Client: A lone lysine stands within a run of greasy side chains on one helix of my target, Protein S100 from Phyllostomidae. I want to understand what a minibinder needs at that site.

The target sequence is: MLTELESALTNFVTVYHKYSLEKGNAHALYRNDFKKMIEAECPQYMKKKSADAWFRELDINSDKAINFEEFLILVIKMGVLAHKESHK

The starting design, of 63 residues, is: QSAEQRRRKRFLESLVKIFENLIPYFEEELRNETDPEEREDIILIISAIRRLVERLKELIAAQ

This is the structural model for those sequences.
Amino acid sequence: MLTELESALTNFVTVYHKYSLEKGNAHALYRNDFKKMIEAECPQYMKKKSADAWFRELDINSDKAINFEEFLILVIKMGVLAHKESHK
Amino acid sequence: QSAEQRRRKRFLESLVKIFENLIPYFEEELRNETDPEEREDIILIISAIRRLVERLKELIAAQ
Repeated sequence: MLTELESALTNFVTVYHKYSLEKGNAHALYRNDFKKMIEAECPQYMKKKSADAWFRELDINSDKAINFEEFLILVIKMGVLAHKESHK
Repeated sequence: QSAEQRRRKRFLESLVKIFENLIPYFEEELRNETDPEEREDIILIISAIRRLVERLKELIAAQ
């Protein structure tokens, strides 16, 4: 049985795969699919930085794709902002 | 152990590795950040990741 934490982490995997599998590669989120994910999944306060700017920041290994580790950086940054909102 | 339990353990182990690798990424961001408020946010992120890794290791050990 999954704990609530495990279920939340599994949901991050599911969201990543929803967009990475558009090109048939479960381990790579290419620029256009990344932009679709940002537009569909990210709250407005994350969109002050453009999707292209996010892509350049997160593509740490410069292979023109976002892997799951790089995707989690985005998730963590969203979590900090959401947490600050919940405690205002 | 069932096939489901083996998948869960491998999943948890891969998450531990991922989060442990994110710590040095955020430590580098902290070294380069000068805004006190942004620095506090990064410190909280690193602390939260460490606690998450500890919790994941507890779940693995409980298998």

Consultant: Every structure and binding outcome here is a computed prediction, and none comes from an assay. Substitutions are always in the binder, and each mutant is compared with the working design, the best so far.

Client: What does Phe26Ala do in the binder's first helix?

Consultant: The starting design has no reliable placement on the target, so Phe26 has no contacts to describe. The mutant is a poorer predicted binder and is dropped. Its placement is also uncertain, so contacts cannot explain the loss.

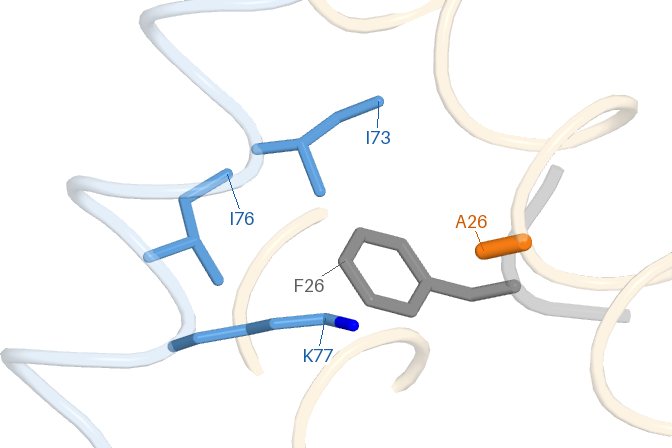
Phe26Ala is shown with the old side chain in gray, the new one in orange, and target Ile73, Ile76 and Lys77 in blue. Each close-up shows one of several predicted models, with close polar atoms joined by dashes; the description keeps to bonds found in a majority of the models.

Client: And Ile45Glu, in the second helix?

Consultant: Ile45 likewise has no dependable partners. The modelled interaction gets far stronger, and this becomes the working design. The binder now takes a definite position, with Glu45 lying against target Ile76, Lys77 and Val80 and forming a salt bridge to Lys77, the lysine you mention. A long side chain with a polar tip probably suits this spot, where greasy surface adjoins a charge.

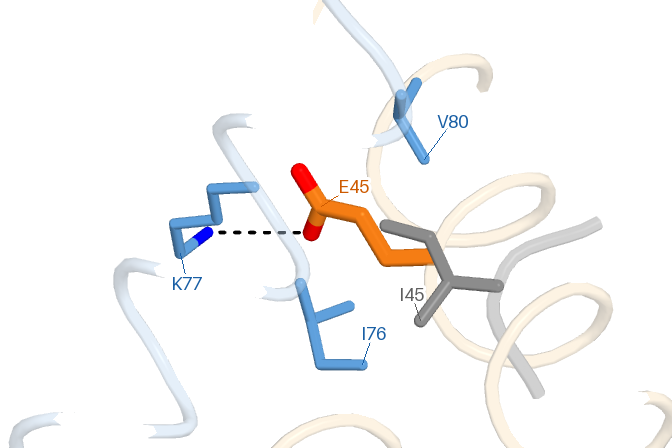
Ile45Glu is shown with target Ile76, Lys77 and Val80.

Client: How does Phe19Ile/Glu29His/Asp41Thr fare?

Consultant: Phe19 rests against target Leu9, Leu72 and Ile76. Glu29 pairs with target Lys77 while sitting near the like-charged Glu57, and Asp41 pairs with target Lys84. This mutant comes out far behind in the prediction. Ile19 only grazes Leu72, His29 has no steady partner, and Thr41 makes a hydrogen bond to Lys84. Binder Leu56 gains target Leu9, while binder Leu44 loses target Val80. Lost aromatic packing and lost salt bridges could both contribute, but their shares cannot be separated.

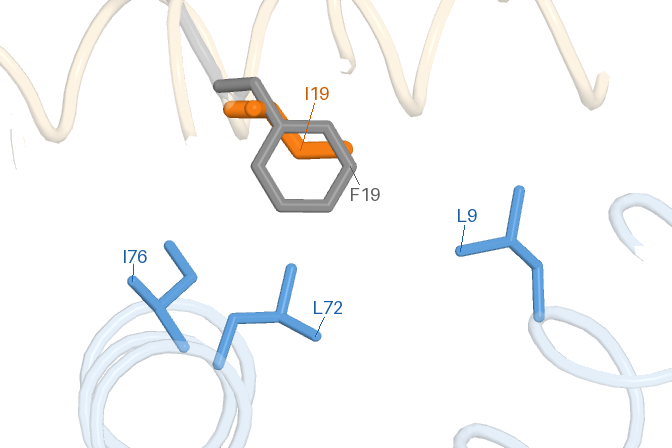
Phe19Ile is shown with target Leu9, Leu72 and Ile76.

Client: What about Leu56Ile?

Consultant: Leu56, in the second helix, just brushes target Leu5 and Leu9. Predicted binding is about the same, so leucine stays. Ile56 settles against Leu9 as binder Phe19 loses that contact, which may amount to an even trade.

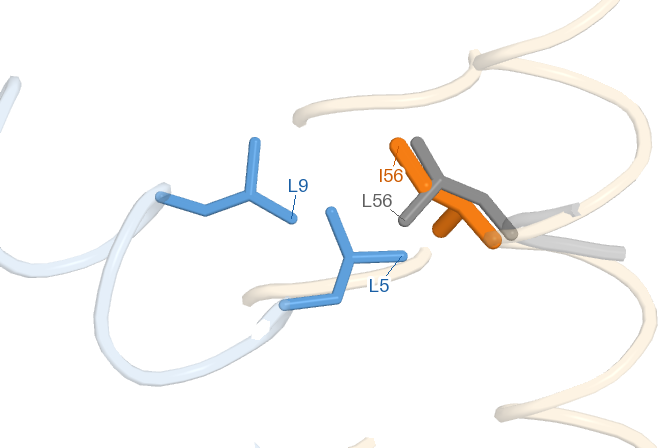
Leu56Ile is shown with target Leu5 and Leu9.

Client: What happens with Glu45Ser?

Consultant: Glu45 spans target Ile76, Lys77 and Val80 and holds its salt bridge. With serine the modelled interaction gets weaker, so glutamate is kept. Ser45 scarcely reaches Ile76 and Val80, and the bridge is gone. Polarity without reach seems insufficient.

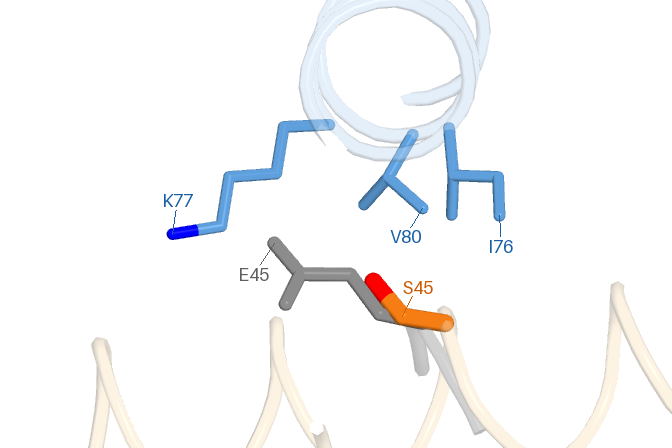
Glu45Ser is shown with target Ile76, Lys77 and Val80.

Client: And Leu56Trp?

Consultant: Leu56 has only its light contact with target Leu5 and Leu9. The mutant is a far poorer predicted binder and can no longer be placed reliably. Since isoleucine is tolerated here, the much larger ring system may simply lack room.

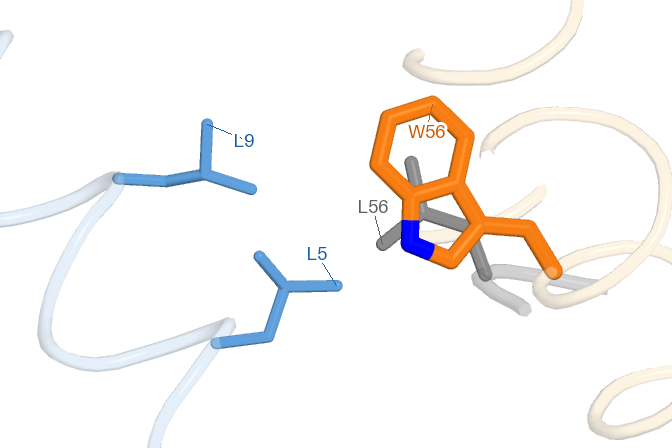
Leu56Trp is shown with target Leu5 and Leu9.

Client: What does Leu52Phe do, a helical turn away?

Consultant: Leu52 leans on target Leu5. The prediction puts this mutant far behind, with no trustworthy binding position. A rigid ring may fit less well than leucine, though there are no contacts to confirm that.

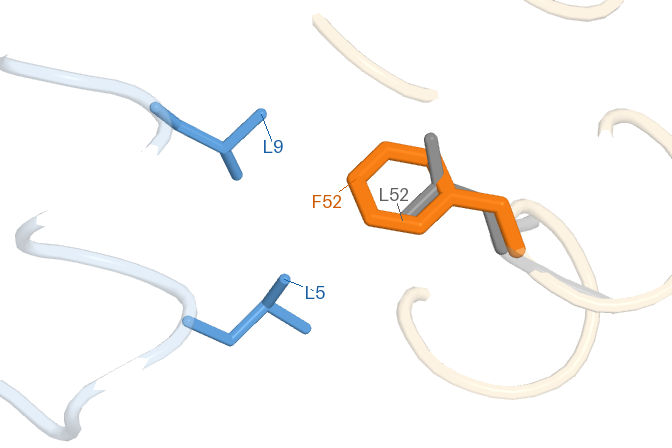
Leu52Phe is shown with target Leu5 and Leu9.

Client: How about the charge reversal Glu29Lys?

Consultant: Glu29, on the first helix, is attracted to target Lys77 but lies close to the negative Glu57. The two designs come out about level in the prediction, and Glu29 remains. Lys29 only skims Glu57, and binder Phe26 loses its contact with Lys77. Giving up an attraction while relieving a repulsion may roughly cancel.

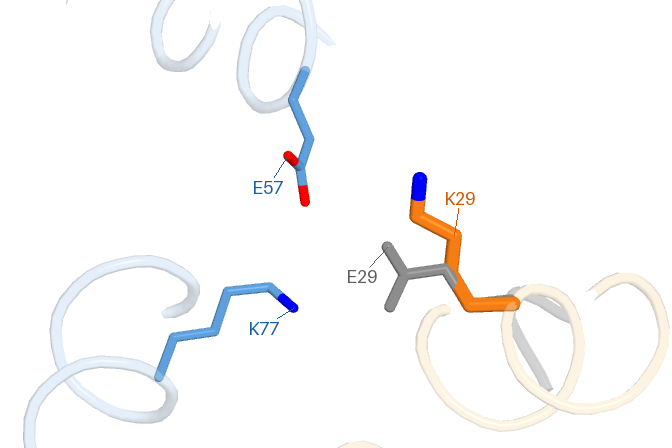
Glu29Lys is shown with target Glu57 and Lys77.

Client: What comes of Arg8Lys/Leu44Tyr/Leu59Ser?

Consultant: Arg8, early in the first helix, touches target Leu2 and forms a salt bridge with Glu6. On the second helix, Leu44 meets target Val80 and Leu59 meets target Glu6. The modelled interaction gets far weaker, and the binder has no settled position. With widely spaced contacts altered together, no single substitution can be blamed.

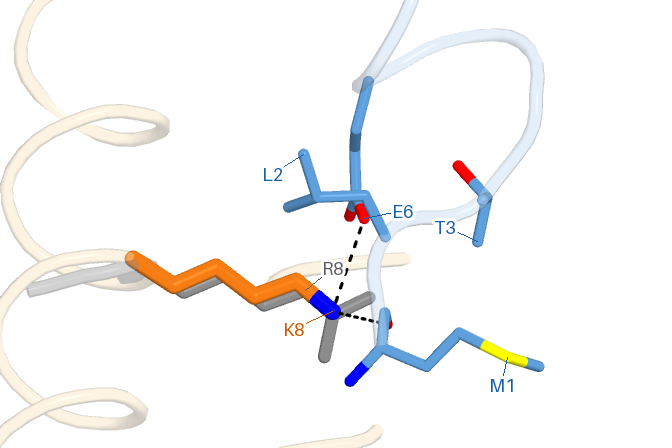
Arg8Lys is shown with target Met1, Leu2, Thr3 and Glu6.

Client: And Arg8Glu/Tyr25Arg?

Consultant: Arg8 has those same partners, target Leu2 and Glu6, while Tyr25, further along the first helix, covers target Ile60 and Ile73. This is a far poorer predicted binder, again without a dependable placement. Glu8 might repel Glu6, and Arg25 might suit the isoleucines poorly; either or both could matter.

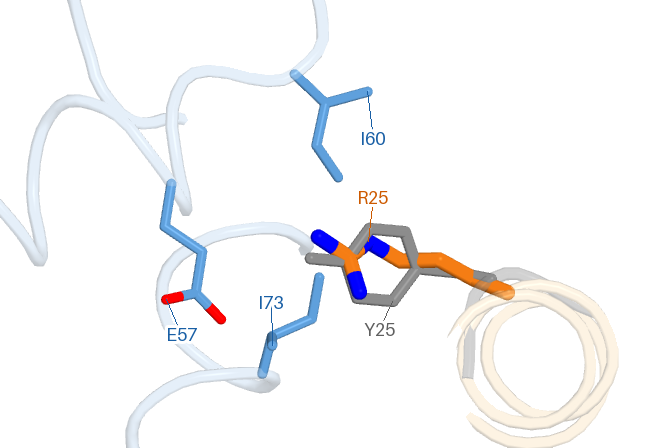
Tyr25Arg is shown with target Glu57, Ile60 and Ile73.

Client: What does Ile49Val/Leu52Trp give?

Consultant: From the second helix, Ile49 contacts target Ile76 and Leu52 contacts target Leu5. The pair comes out behind in the prediction and is set aside. Val49 keeps Ile76, while Trp52 lies against target Leu9 instead. Binder Leu22 loses target Leu72, and binder Phe26 loses target Lys77, suggesting a shift in seating. Tryptophan here allows a definite placement where phenylalanine alone does not, so bulk cannot be the whole story at position 52.

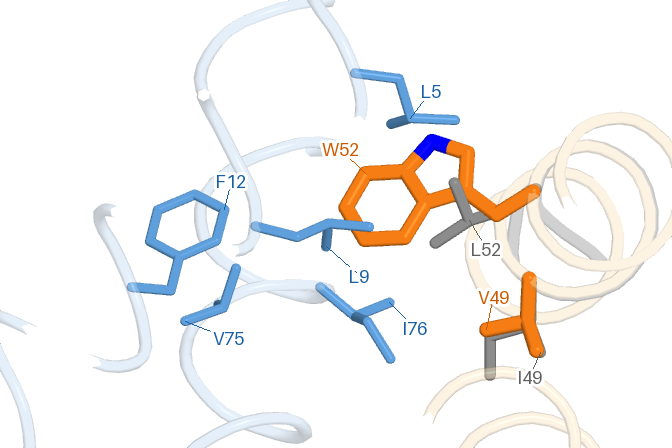
Ile49Val/Leu52Trp is shown with target Leu5, Leu9, Phe12, Val75 and Ile76.

Client: What about Tyr25Asp?

Consultant: The Tyr25 ring lies across target Ile60 and Ile73. Aspartate makes a poorer predicted binder, so tyrosine stays. Asp25 retains only Ile60; a short, charged side chain probably cannot cover the same hydrophobic surface.

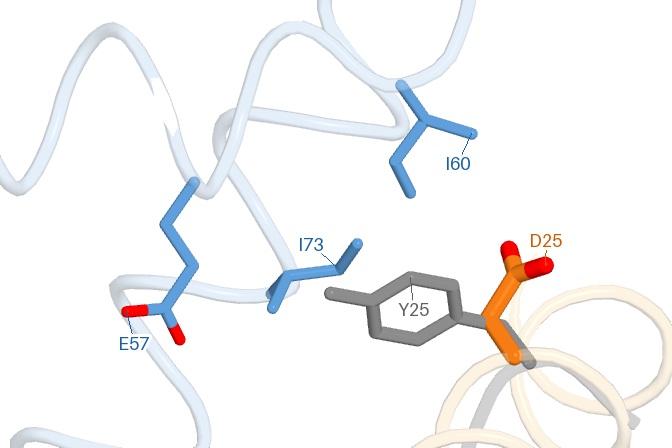
Tyr25Asp is shown with target Glu57, Ile60 and Ile73.

Client: And Ile49Thr?

Consultant: Ile49 sits against target Ile76. This mutant comes out ahead in the prediction, so Thr49 joins Glu45 in the working design. Threonine makes only glancing contact with Ile76, and binder Phe26 loses target Lys77. The contacts do not explain the gain.

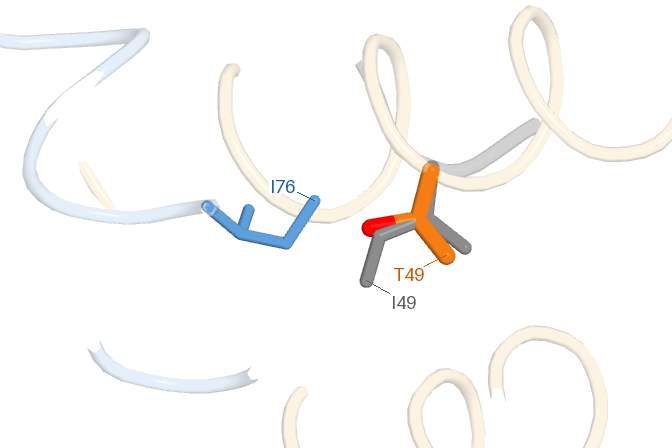
Ile49Thr is shown with target Ile76.

Client: How does Leu22Ile/Glu45Tyr do?

Consultant: Leu22, in the first helix, touches target Leu72 and Ile73, and Glu45 has target Ile76, Val80 and its bridge to Lys77. The result is a better predicted binder, and both substitutions are carried forward. Ile22 keeps its predecessor's partners and adds Ile76. Tyr45 lies against Lys77 and Val80 without a salt bridge, so that bridge is dispensable in this combination. Tyrosine, like glutamate, offers reach and a polar tip, which may be what counts, but neither substitution can be credited alone.

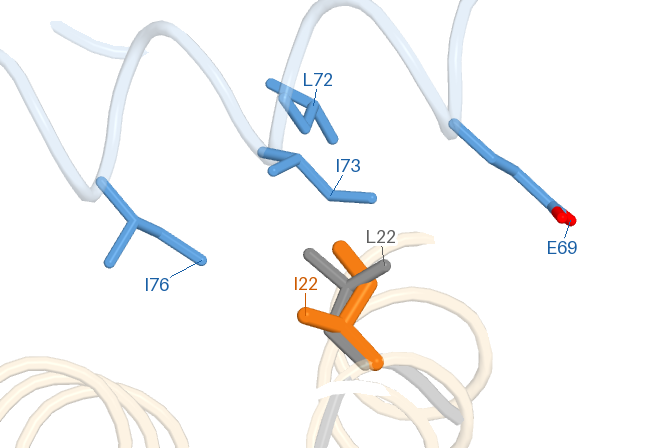
Leu22Ile is shown with target Glu69, Leu72, Ile73 and Ile76.

Client: What does Tyr25Asp do in this new setting?

Consultant: Tyr25 still covers target Ile60 and Ile73. The modelled interaction again gets weaker, and the substitution is dropped. Asp25 once more holds only Ile60, which supports the idea that the ring's coverage matters.

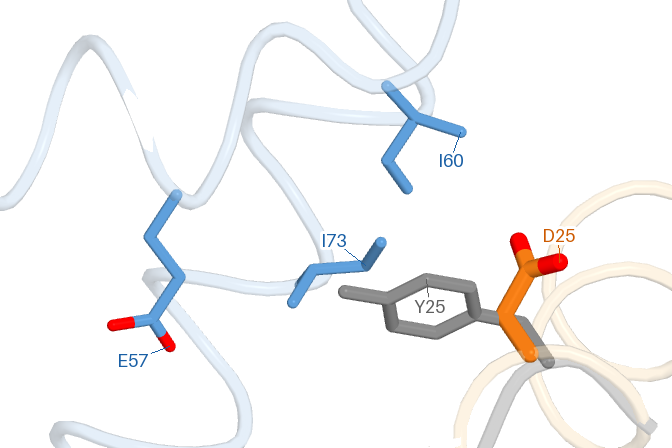
Tyr25Asp is shown beside target Glu57, Ile60 and Ile73.

Client: And Phe11Trp/Leu15Phe/Leu44Met?

Consultant: On the first helix, Phe11 touches target Val13 and Leu15 touches target Leu9; on the second, Leu44 touches target Val80. The mutant comes out ahead in the prediction and becomes the working design. Trp11 now meets target Glu6 and Leu9, Phe15 reaches Leu9, Phe68 and Leu72, and Met44 spans Val80 and Lys84. Binder Leu56 gains target Leu5 as binder Leu52 loses it, and binder Arg8 no longer presses against Glu6, though their salt bridge remains. Broader hydrophobic coverage is a plausible reason, with the credit belonging to the group.

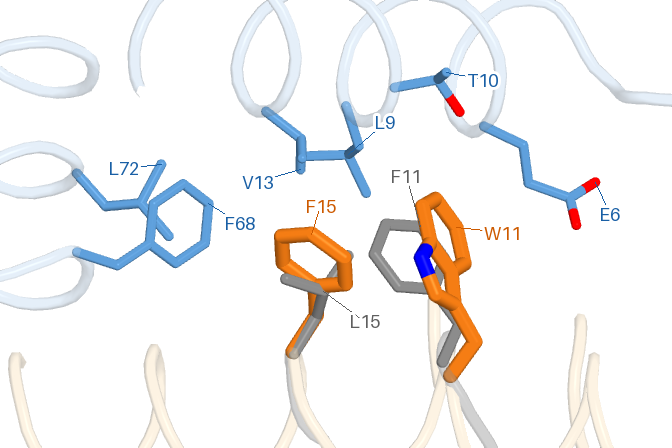
Phe11Trp/Leu15Phe is shown with target Glu6, Leu9, Thr10, Val13, Phe68 and Leu72.

Client: Which design is best overall?

Consultant: That one, which differs from the start by Phe11Trp/Leu15Phe/Leu22Ile/Leu44Met/Ile45Tyr/Ile49Thr. It is a far better predicted binder than the starting design, with a confidently modelled interface.

Its sequence is: QSAEQRRRKRWLESFVKIFENIIPYFEEELRNETDPEEREDIIMYISATRRLVERLKELIAAQ

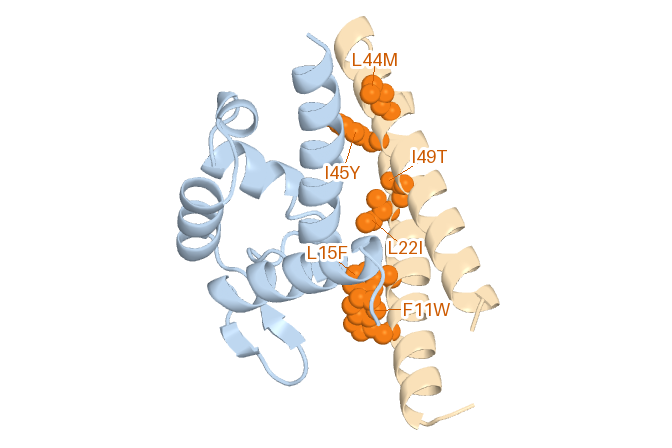
The whole final complex is shown with the target in pale blue, the binder in pale orange, and side chains that differ from the start as orange spheres.

Client: So what does this target want from a binder?

Consultant: The predictions favor a broad hydrophobic face on the binder's first helix. Aromatics at 11, 15 and 19 and isoleucine at 22 together cover target Leu9, Phe68, Leu72, Ile73 and Ile76, although the evidence for each comes from combined substitutions. Rings at 25 and 26 continue that face over target Ile60, Ile73 and Ile76.

On the second helix, they favor a long, polar-tipped residue at 45, facing target Lys77 and Val80, and threonine over isoleucine at 49. Methionine at 44 is part of the favored combination. Salt bridges from binder Arg8 to target Glu6 and from binder Asp41 to target Lys84 flank the interface, while binder position 29 accepts either charge.

The predictions argue against isoleucine or serine at 45, aspartate at 25, alanine at 26, and replacing the leucines with an aromatic at 52 or tryptophan at 56.